Substitutions in a nanobody designed against an AraC effector-binding domain

The target was an AraC effector-binding domain-containing protein from Vibrionaceae, possibly a single domain of it: MDVKQTTLGTVLCIRKHLTLPEVGHVSQDCCSAILDIIDRSALTVTGPWHFVSYGLPDDTESEFEIEFCLPVVGDGPEALAHQAEYHTLPAFRCATRQYSGELSGLFEHGYRPLLEAIKAEGYELTGESREVYHQWFGPGSADNVIEIQFGIRDAD

The starting binder was a 124-residue nanobody: EVQLVESGGGLVQPGGSLRLSCAASGRTFRGFSMGWYRQAPGKGRELVAGIDVLTGPKGYADSVKGRFTISRDNAKNTLYLQMNSLRPEDTAVYYCAFTGGPLLPRGDGDDVYWGQGTLVTVSS

A model of the two together, with the target as the first chain:
């Protein structure tokens, strides 16, 4: 577990309210729409996909807010299709863990150790969390690289 | 509304080569990643090769590294798998797939768009 502050700057994003089982197909549609906007503009991508969750649930029934974000710079249109918007993400203090491997191992080798370490250090969770997709080849690839970030604050 | 059609499979001798193609019809998908999977008789489906659509890096299963090459042609909306130095253990139905996005502990959602598959048989 590392603790750091990240500043991502301006992102192109699409916001949704959904449940965990819906994230896969919704993210496909949203990521495709974001890339279509990029292709039609002078925007330049400056970093990997960031999926930003607010109130990430531990069940399959609770709705939560998620933003599918791609960091960008350059001239883009003021009005965006597909409910996309520009968002300047604020500085984000987080506890982080990088996971490499198949998607099936993400919880046991990514989320669980990170959440246990956060609790052991006595941090409070802010409610914001992020998955950063440094490298993604598909659910069965051992070469995926996913960074998990939980927003934290000091307890005392 | 999206259909993925694989082609290029067939019977080939050990040491031979084949080139698989996956054409997307309908809406073009450029989502999260694109890849080739295979399923041998009596086995589960495994990732063979993938490409990170955003940044371009390619990943391969250890069993095919140095022999298989994934590539794509954006103008033709087509994904390719060049298979060289084929071995009998490469015999499988090969599927192309586009994935939208992870995530996170999802027990049951399958967010992969699959083609119908193309059979590759490597036999003398």

The site combined helices, strands and an aromatic loop containing the target's W136 and F137. The binder's CDR3 reached toward target V23, F51, E131 and Y133, CDR1 lay along the helix running through Q28 and D39, and CDR2 met F137 and the region around W49. Numbering is sequential along each chain, with no antibody scheme applied. Every structure and outcome here was computed, and none was measured in a laboratory. Each round was compared with the parent, the best design up to that point.

Round 1 made F32Y/G100Y/D108S in the binder, and predicted binding was greatly reduced. The variant could not be placed reliably on the target. In the parent, CDR1's F32 had sat among target C31, W49, F51, Y133 and W136, while the backbone of CDR3's G100 hydrogen-bonded to target Q28. A buried hydroxyl or a ring in place of glycine could each have been costly. Binder D108 had only grazed target P21.

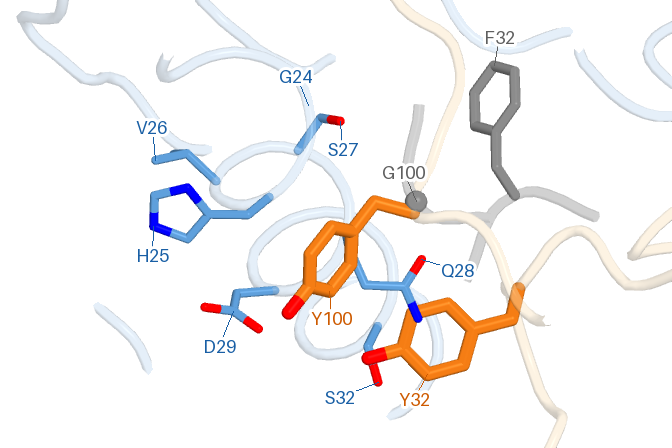
F32Y and G100Y laid onto the parent's pose near target S27, Q28 and S32, with old side chains in gray, new ones in orange and target residues in blue. Each close-up shows one of several predicted models, with close polar atoms joined by dashes; the discussion ignores those that don't recur across predictions.

With D52I/G101R/D108N in round 2, the binder was predicted to bind far worse, and its position was uncertain. D52 in CDR2 had hydrogen-bonded to the backbone of target W136, which an isoleucine side chain cannot do. G101 in CDR3 had bonded through its backbone to target S27, where arginine may have lacked room. Neither explanation was tested separately.

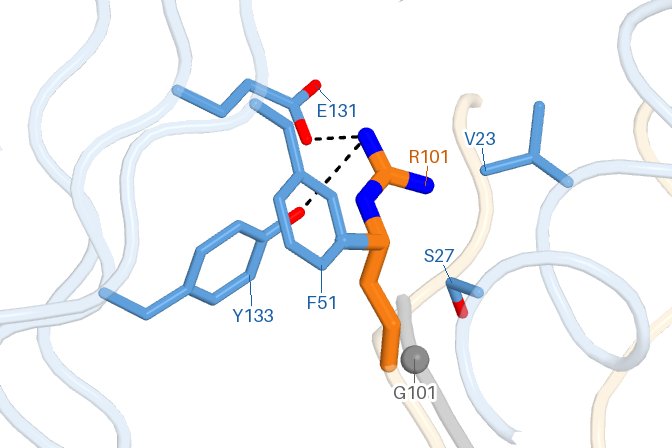
G101R with target V23, S27, F51, E131 and Y133.

Round 3 tried G100F alone, and predicted binding fell sharply, leaving no dependable model of the complex. This single substitution showed that the binder's position 100 was sensitive. Glycine can approach a surface closely and adopt backbone angles that other residues resist, so phenylalanine probably crowded the target's Q28 helix or reshaped CDR3.

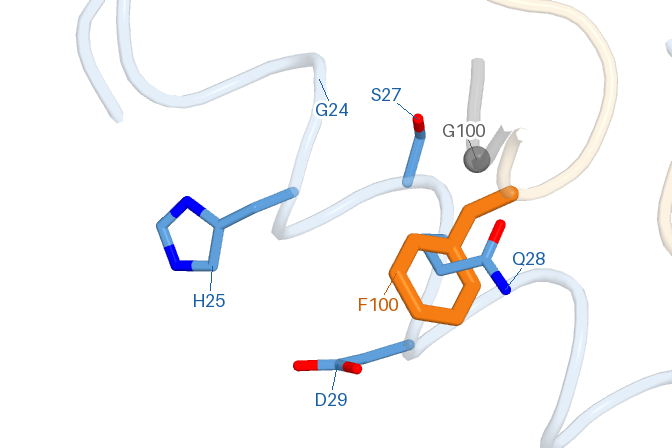
G100F laid onto the parent's pose beside target G24, H25, S27, Q28 and D29.

F32Y/G101D/L103K followed in round 4 and was predicted to bind much worse. No convincing arrangement emerged. The binder's L103, in CDR3, had nestled against target V23, F51, I66 and E131. Lysine might in principle pair with that glutamate, but the other neighbors were hydrophobic. Burying charge there or at binder position 101 was a plausible cost, as was the tyrosine hydroxyl at 32.

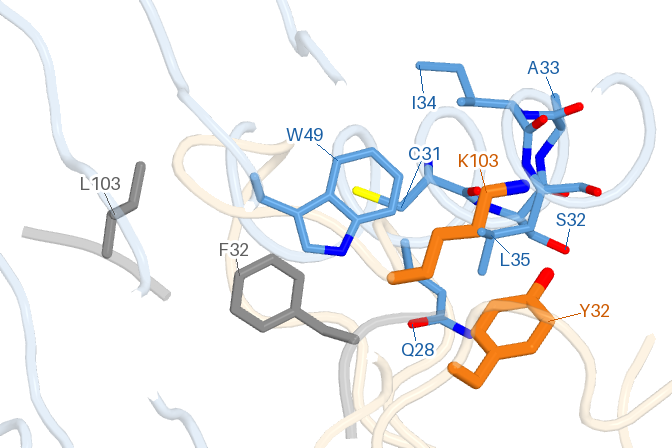
L103K and F32Y laid onto the parent's pose, with target Q28, C31, L35 and W49 among the residues drawn.

Round 5 combined S33T/G50P/I51F, with a large reduction in predicted binding. The binding mode was unresolved. The binder's S33, in CDR1, had hydrogen-bonded to target W136 and rested against it and F137, whereas G50 and I51 in CDR2 had only brushed that loop. Threonine's branch may have crowded the rings, or proline and phenylalanine may have distorted the nanobody's own strand.

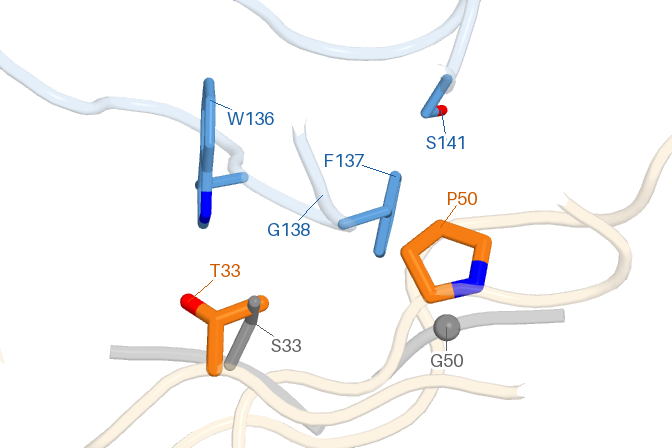
S33T and G50P laid onto the parent's pose near target W136, F137, G138 and S141.

In round 6, T28S/L103P/Y113W left the binder predicted to bind far worse, without a trustworthy placement. Proline at binder position 103 shortened the side chain that had reached target V23, F51 and I66, and it constrained the backbone, making it a likely contributor. However, CDR3's Y113 had also leaned on target Q28, and CDR1's T28 had lightly touched target S32.

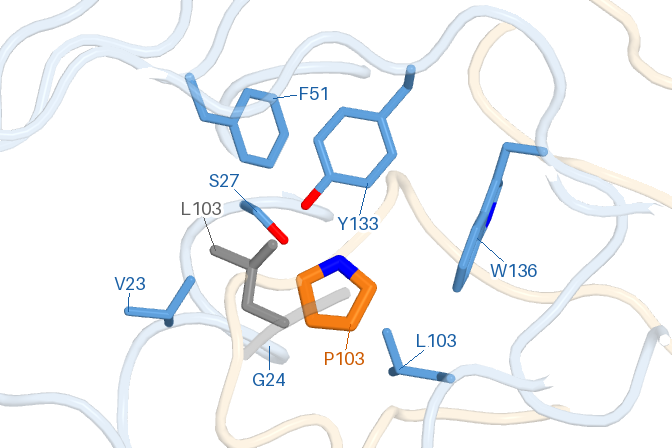
L103P with target V23, F51, Y133 and W136.

Round 7 changed one CDR2 residue, P57N, and predicted binding was greatly improved. The binder's proline had simply rested on target F137. Asparagine kept that contact and added a hydrogen bond to target Q135, a natural partner for another amide. Elsewhere, binder L103 gained target L20 and L56, while binder S33 lost its packing against the aromatic loop. The benefit probably came from the new bond, a less constrained CDR2, or both. This variant became the parent.

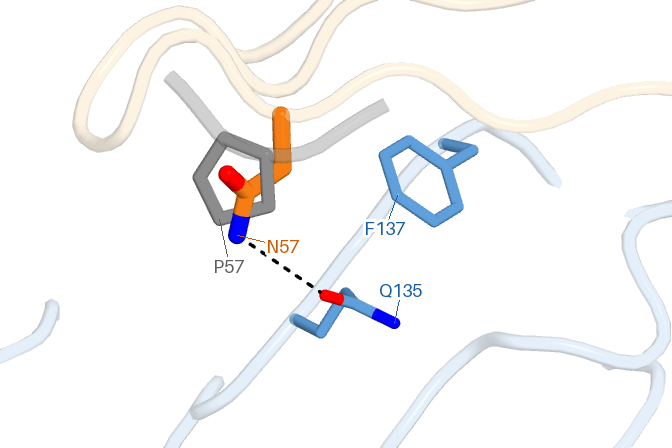
P57N beside target Q135 and F137.

Predicted binding dropped steeply with D52M/G100K/L103P in round 8. The complex could not be modelled with confidence. Methionine could not reproduce binder D52's side-chain bond to the target W136 backbone. Lysine added bulk where binder G100 had bonded to target Q28 and W136, and proline replaced a leucine surrounded by target L20, V23, L56, I66 and E131. Any of these could have been enough.

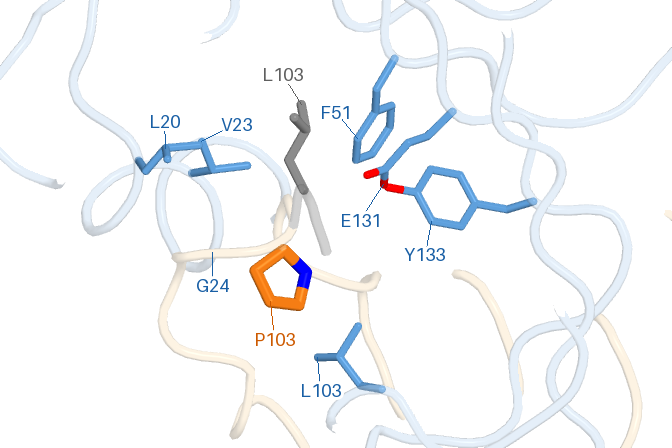
L103P with target L20, V23, F51, E131 and Y133.

Round 9 introduced V53W/G59Y/D110T, and predicted binding was essentially unchanged. In CDR2, V53 had scarcely reached target L35, but W53 lay against target C31, W49, F51, Y133 and W136 and formed a backbone hydrogen bond with W136. This was the patch already occupied by binder F32, which lost C31, W49 and its backbone bond to Q28. The tryptophan therefore seemed to trade contacts with the phenylalanine. Binder Y59 met target F137 and D143, and binder T110 met the target's L103. The parent was kept.

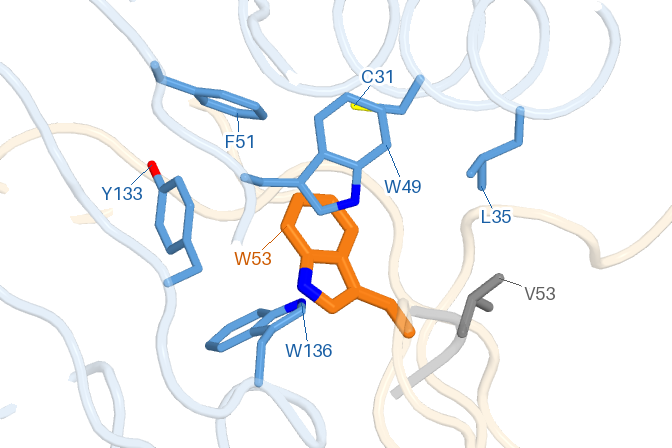
V53W among target C31, L35, W49, F51, Y133 and W136.

R30Y/V112F/Y113N, in round 10, was predicted to bind about as well as the parent and was not carried forward. In CDR1, tyrosine exchanged R30's salt bridge with target D39 for a hydrogen bond and kept the contact with target L35. In CDR3, F112 reached target P139, but N113 gave up the tyrosine's packing against target Q28 and its bond to D29. Gains and losses may have cancelled, or these positions may have mattered little.

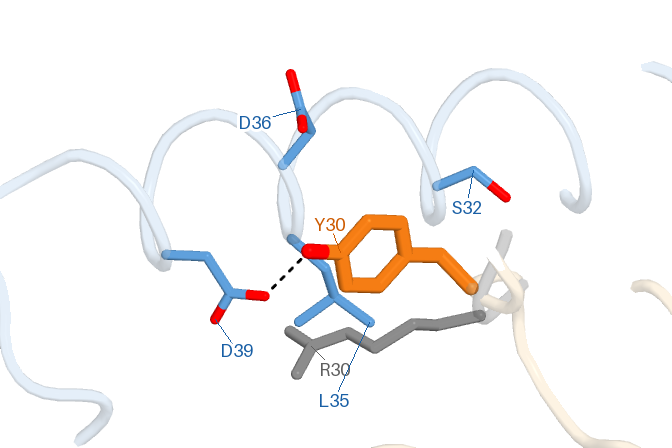
R30Y beside target S32, L35, D36 and D39.

Round 11 made F32I/G59Y/D110T, and predicted binding was improved. The binder's I32 kept target C31, F51 and W136 but relinquished W49, Y133 and the backbone bond to Q28. Binder Y59 spread over target F137, S141 and D143, where glycine had offered almost nothing, while T110 made only faint contact. Binder S33 also regained its packing against target W136 and F137. Round 9 had included the same substitutions at 59 and 110, so they seemed to work better alongside I32 than alongside W53 and F32, though none was isolated. All three entered the parent.

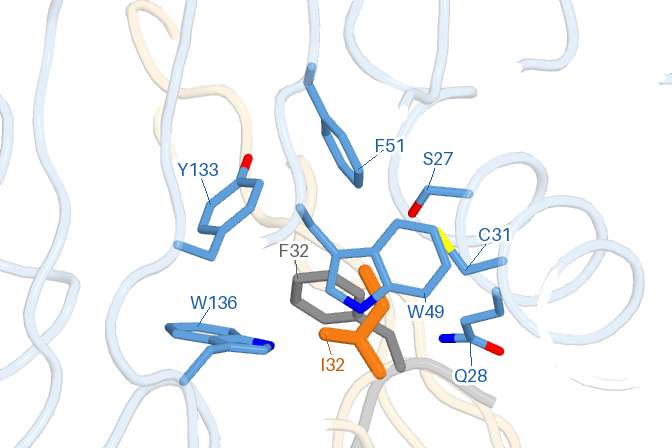
F32I with target Q28, C31, W49, F51, Y133 and W136.

After S33E/G109T/Y113L in round 12, predicted binding was far weaker and the docking was unreliable. Glutamate put a longer, charged side chain where binder S33 had fitted against target W136 and F137. Leucine could not make binder Y113's hydrogen bonds to target H25 and D29, although round 10 had tolerated losing that tyrosine. Position 33 was thus the stronger suspect, but replacing binder G109, which had no persistent contact, could also have altered CDR3's shape.

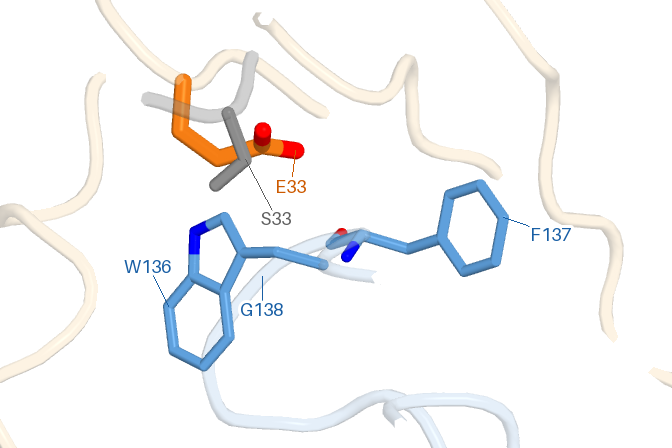
S33E beside target W136, F137 and G138.

The binder was predicted to bind better with S33A/D108K/V112A in round 13. Its A33 kept the packing against target W136 and F137, suggesting that a small side chain sufficed without a hydroxyl. In CDR3, K108 just reached target T60 and L103, and A112 skimmed target Q28. Binder R106 gained contact with target F107, and binder T110 with target W136, though binder L103 lost a backbone bond to target E131. CDR3 may have settled more favorably, but the contacts did not single out a cause. The three substitutions were carried forward.

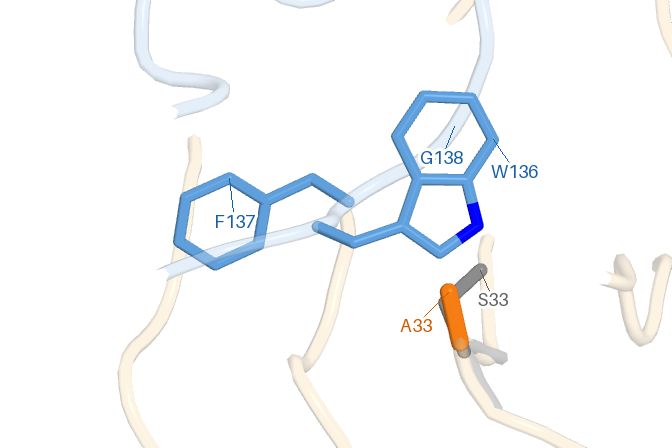
S33A beside target W136, F137 and G138.

Round 14 tested F29Y/L54G/P102S, and predicted binding was much reduced. The binder's Y29, in CDR1, added hydrogen bonds to target Q28. However, G54 in CDR2 lost the leucine's contacts with target P48, W49 and L70. In CDR3, S102 bonded through its backbone to target Y133 but no longer lay against Y133 and W136 as proline had. The lost nonpolar packing probably outweighed the added hydrogen bonds.

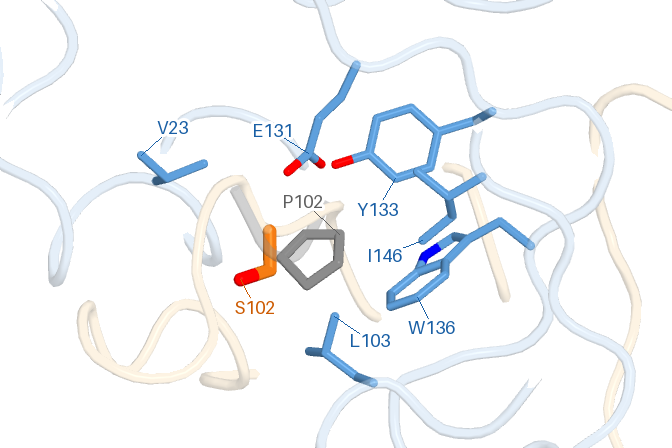
P102S with target L103, E131, Y133 and W136.

G100K alone, in round 15, was predicted to bind far worse. The binder's lysine lay against target G24 and Q28, but glycine's backbone bond to target W136 was gone. Neighboring binder G101 lost its bond to target S27 and gained one to Y133, while binder P102 lost its packing against Y133. Together with G100F, this suggested that a large side chain here, whether aromatic or charged, disturbed the seating of CDR3.

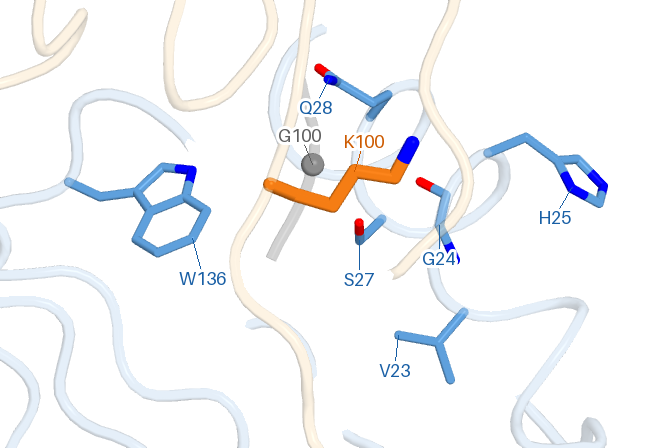
G100K among target G24, H25, S27, Q28 and W136.

Round 16 brought A33D/L54Y/T99S and a large loss of predicted binding, with no credible placement. Aspartate introduced charge where binder A33 had met target W136 and F137. Tyrosine may have been too large for binder L54's place against target P48, W49 and L70. CDR3's T99 had made only marginal contacts. The individual costs could not be separated.

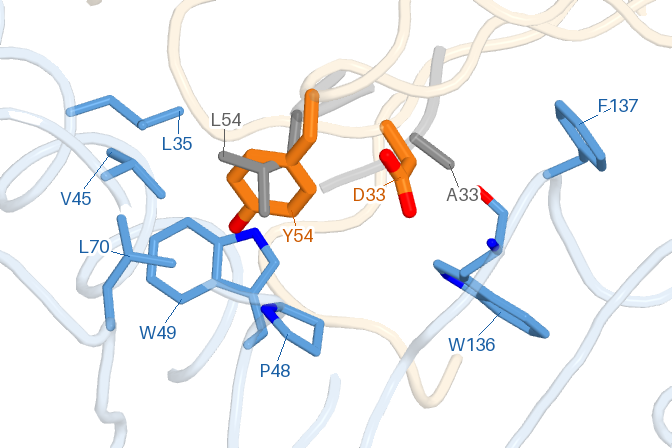
L54Y and A33D laid onto the parent's pose near target P48, W49, L70, W136 and F137.

The best design overall came from round 13 and carried F32I/S33A/P57N/G59Y/D108K/D110T/V112A. It had a confidently modelled interface and was predicted to bind far better than the start: EVQLVESGGGLVQPGGSLRLSCAASGRTFRGIAMGWYRQAPGKGRELVAGIDVLTGNKYYADSVKGRFTISRDNAKNTLYLQMNSLRPEDTAVYYCAFTGGPLLPRGKGTDAYWGQGTLVTVSS

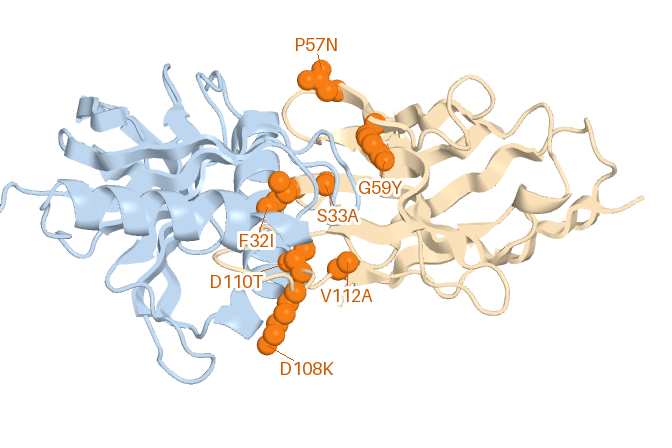
The whole final complex, with the target in pale blue, the binder in pale orange and the side chains that differ from the start as orange spheres.

The predictions favored a binder that fitted closely around the target's Q135, W136 and F137. The firmest evidence supported asparagine at binder position 57, bonding to target Q135, and glycine at binder position 100, where large side chains were best avoided. Around the same loop, the best design used a small, uncharged residue at binder position 33, an aspartate at 52 bonding to the target backbone, and a tyrosine at 59 covering target F137.

The predictions also favored nonpolar contacts from binder I32 to target C31 and F51, from binder L54 to target W49 and L70, and from binder P102, L103 and L104 to the surface lined by target L20, V23, Y111 and Y133. Binder R30 and Y113 supplied polar contacts but appeared more replaceable. On the weaker evidence of combined substitutions, the changes to avoid in the binder were tyrosine at 32, charge at 33 or 101, lysine or proline at 103, and loss of D52, L54 or P102.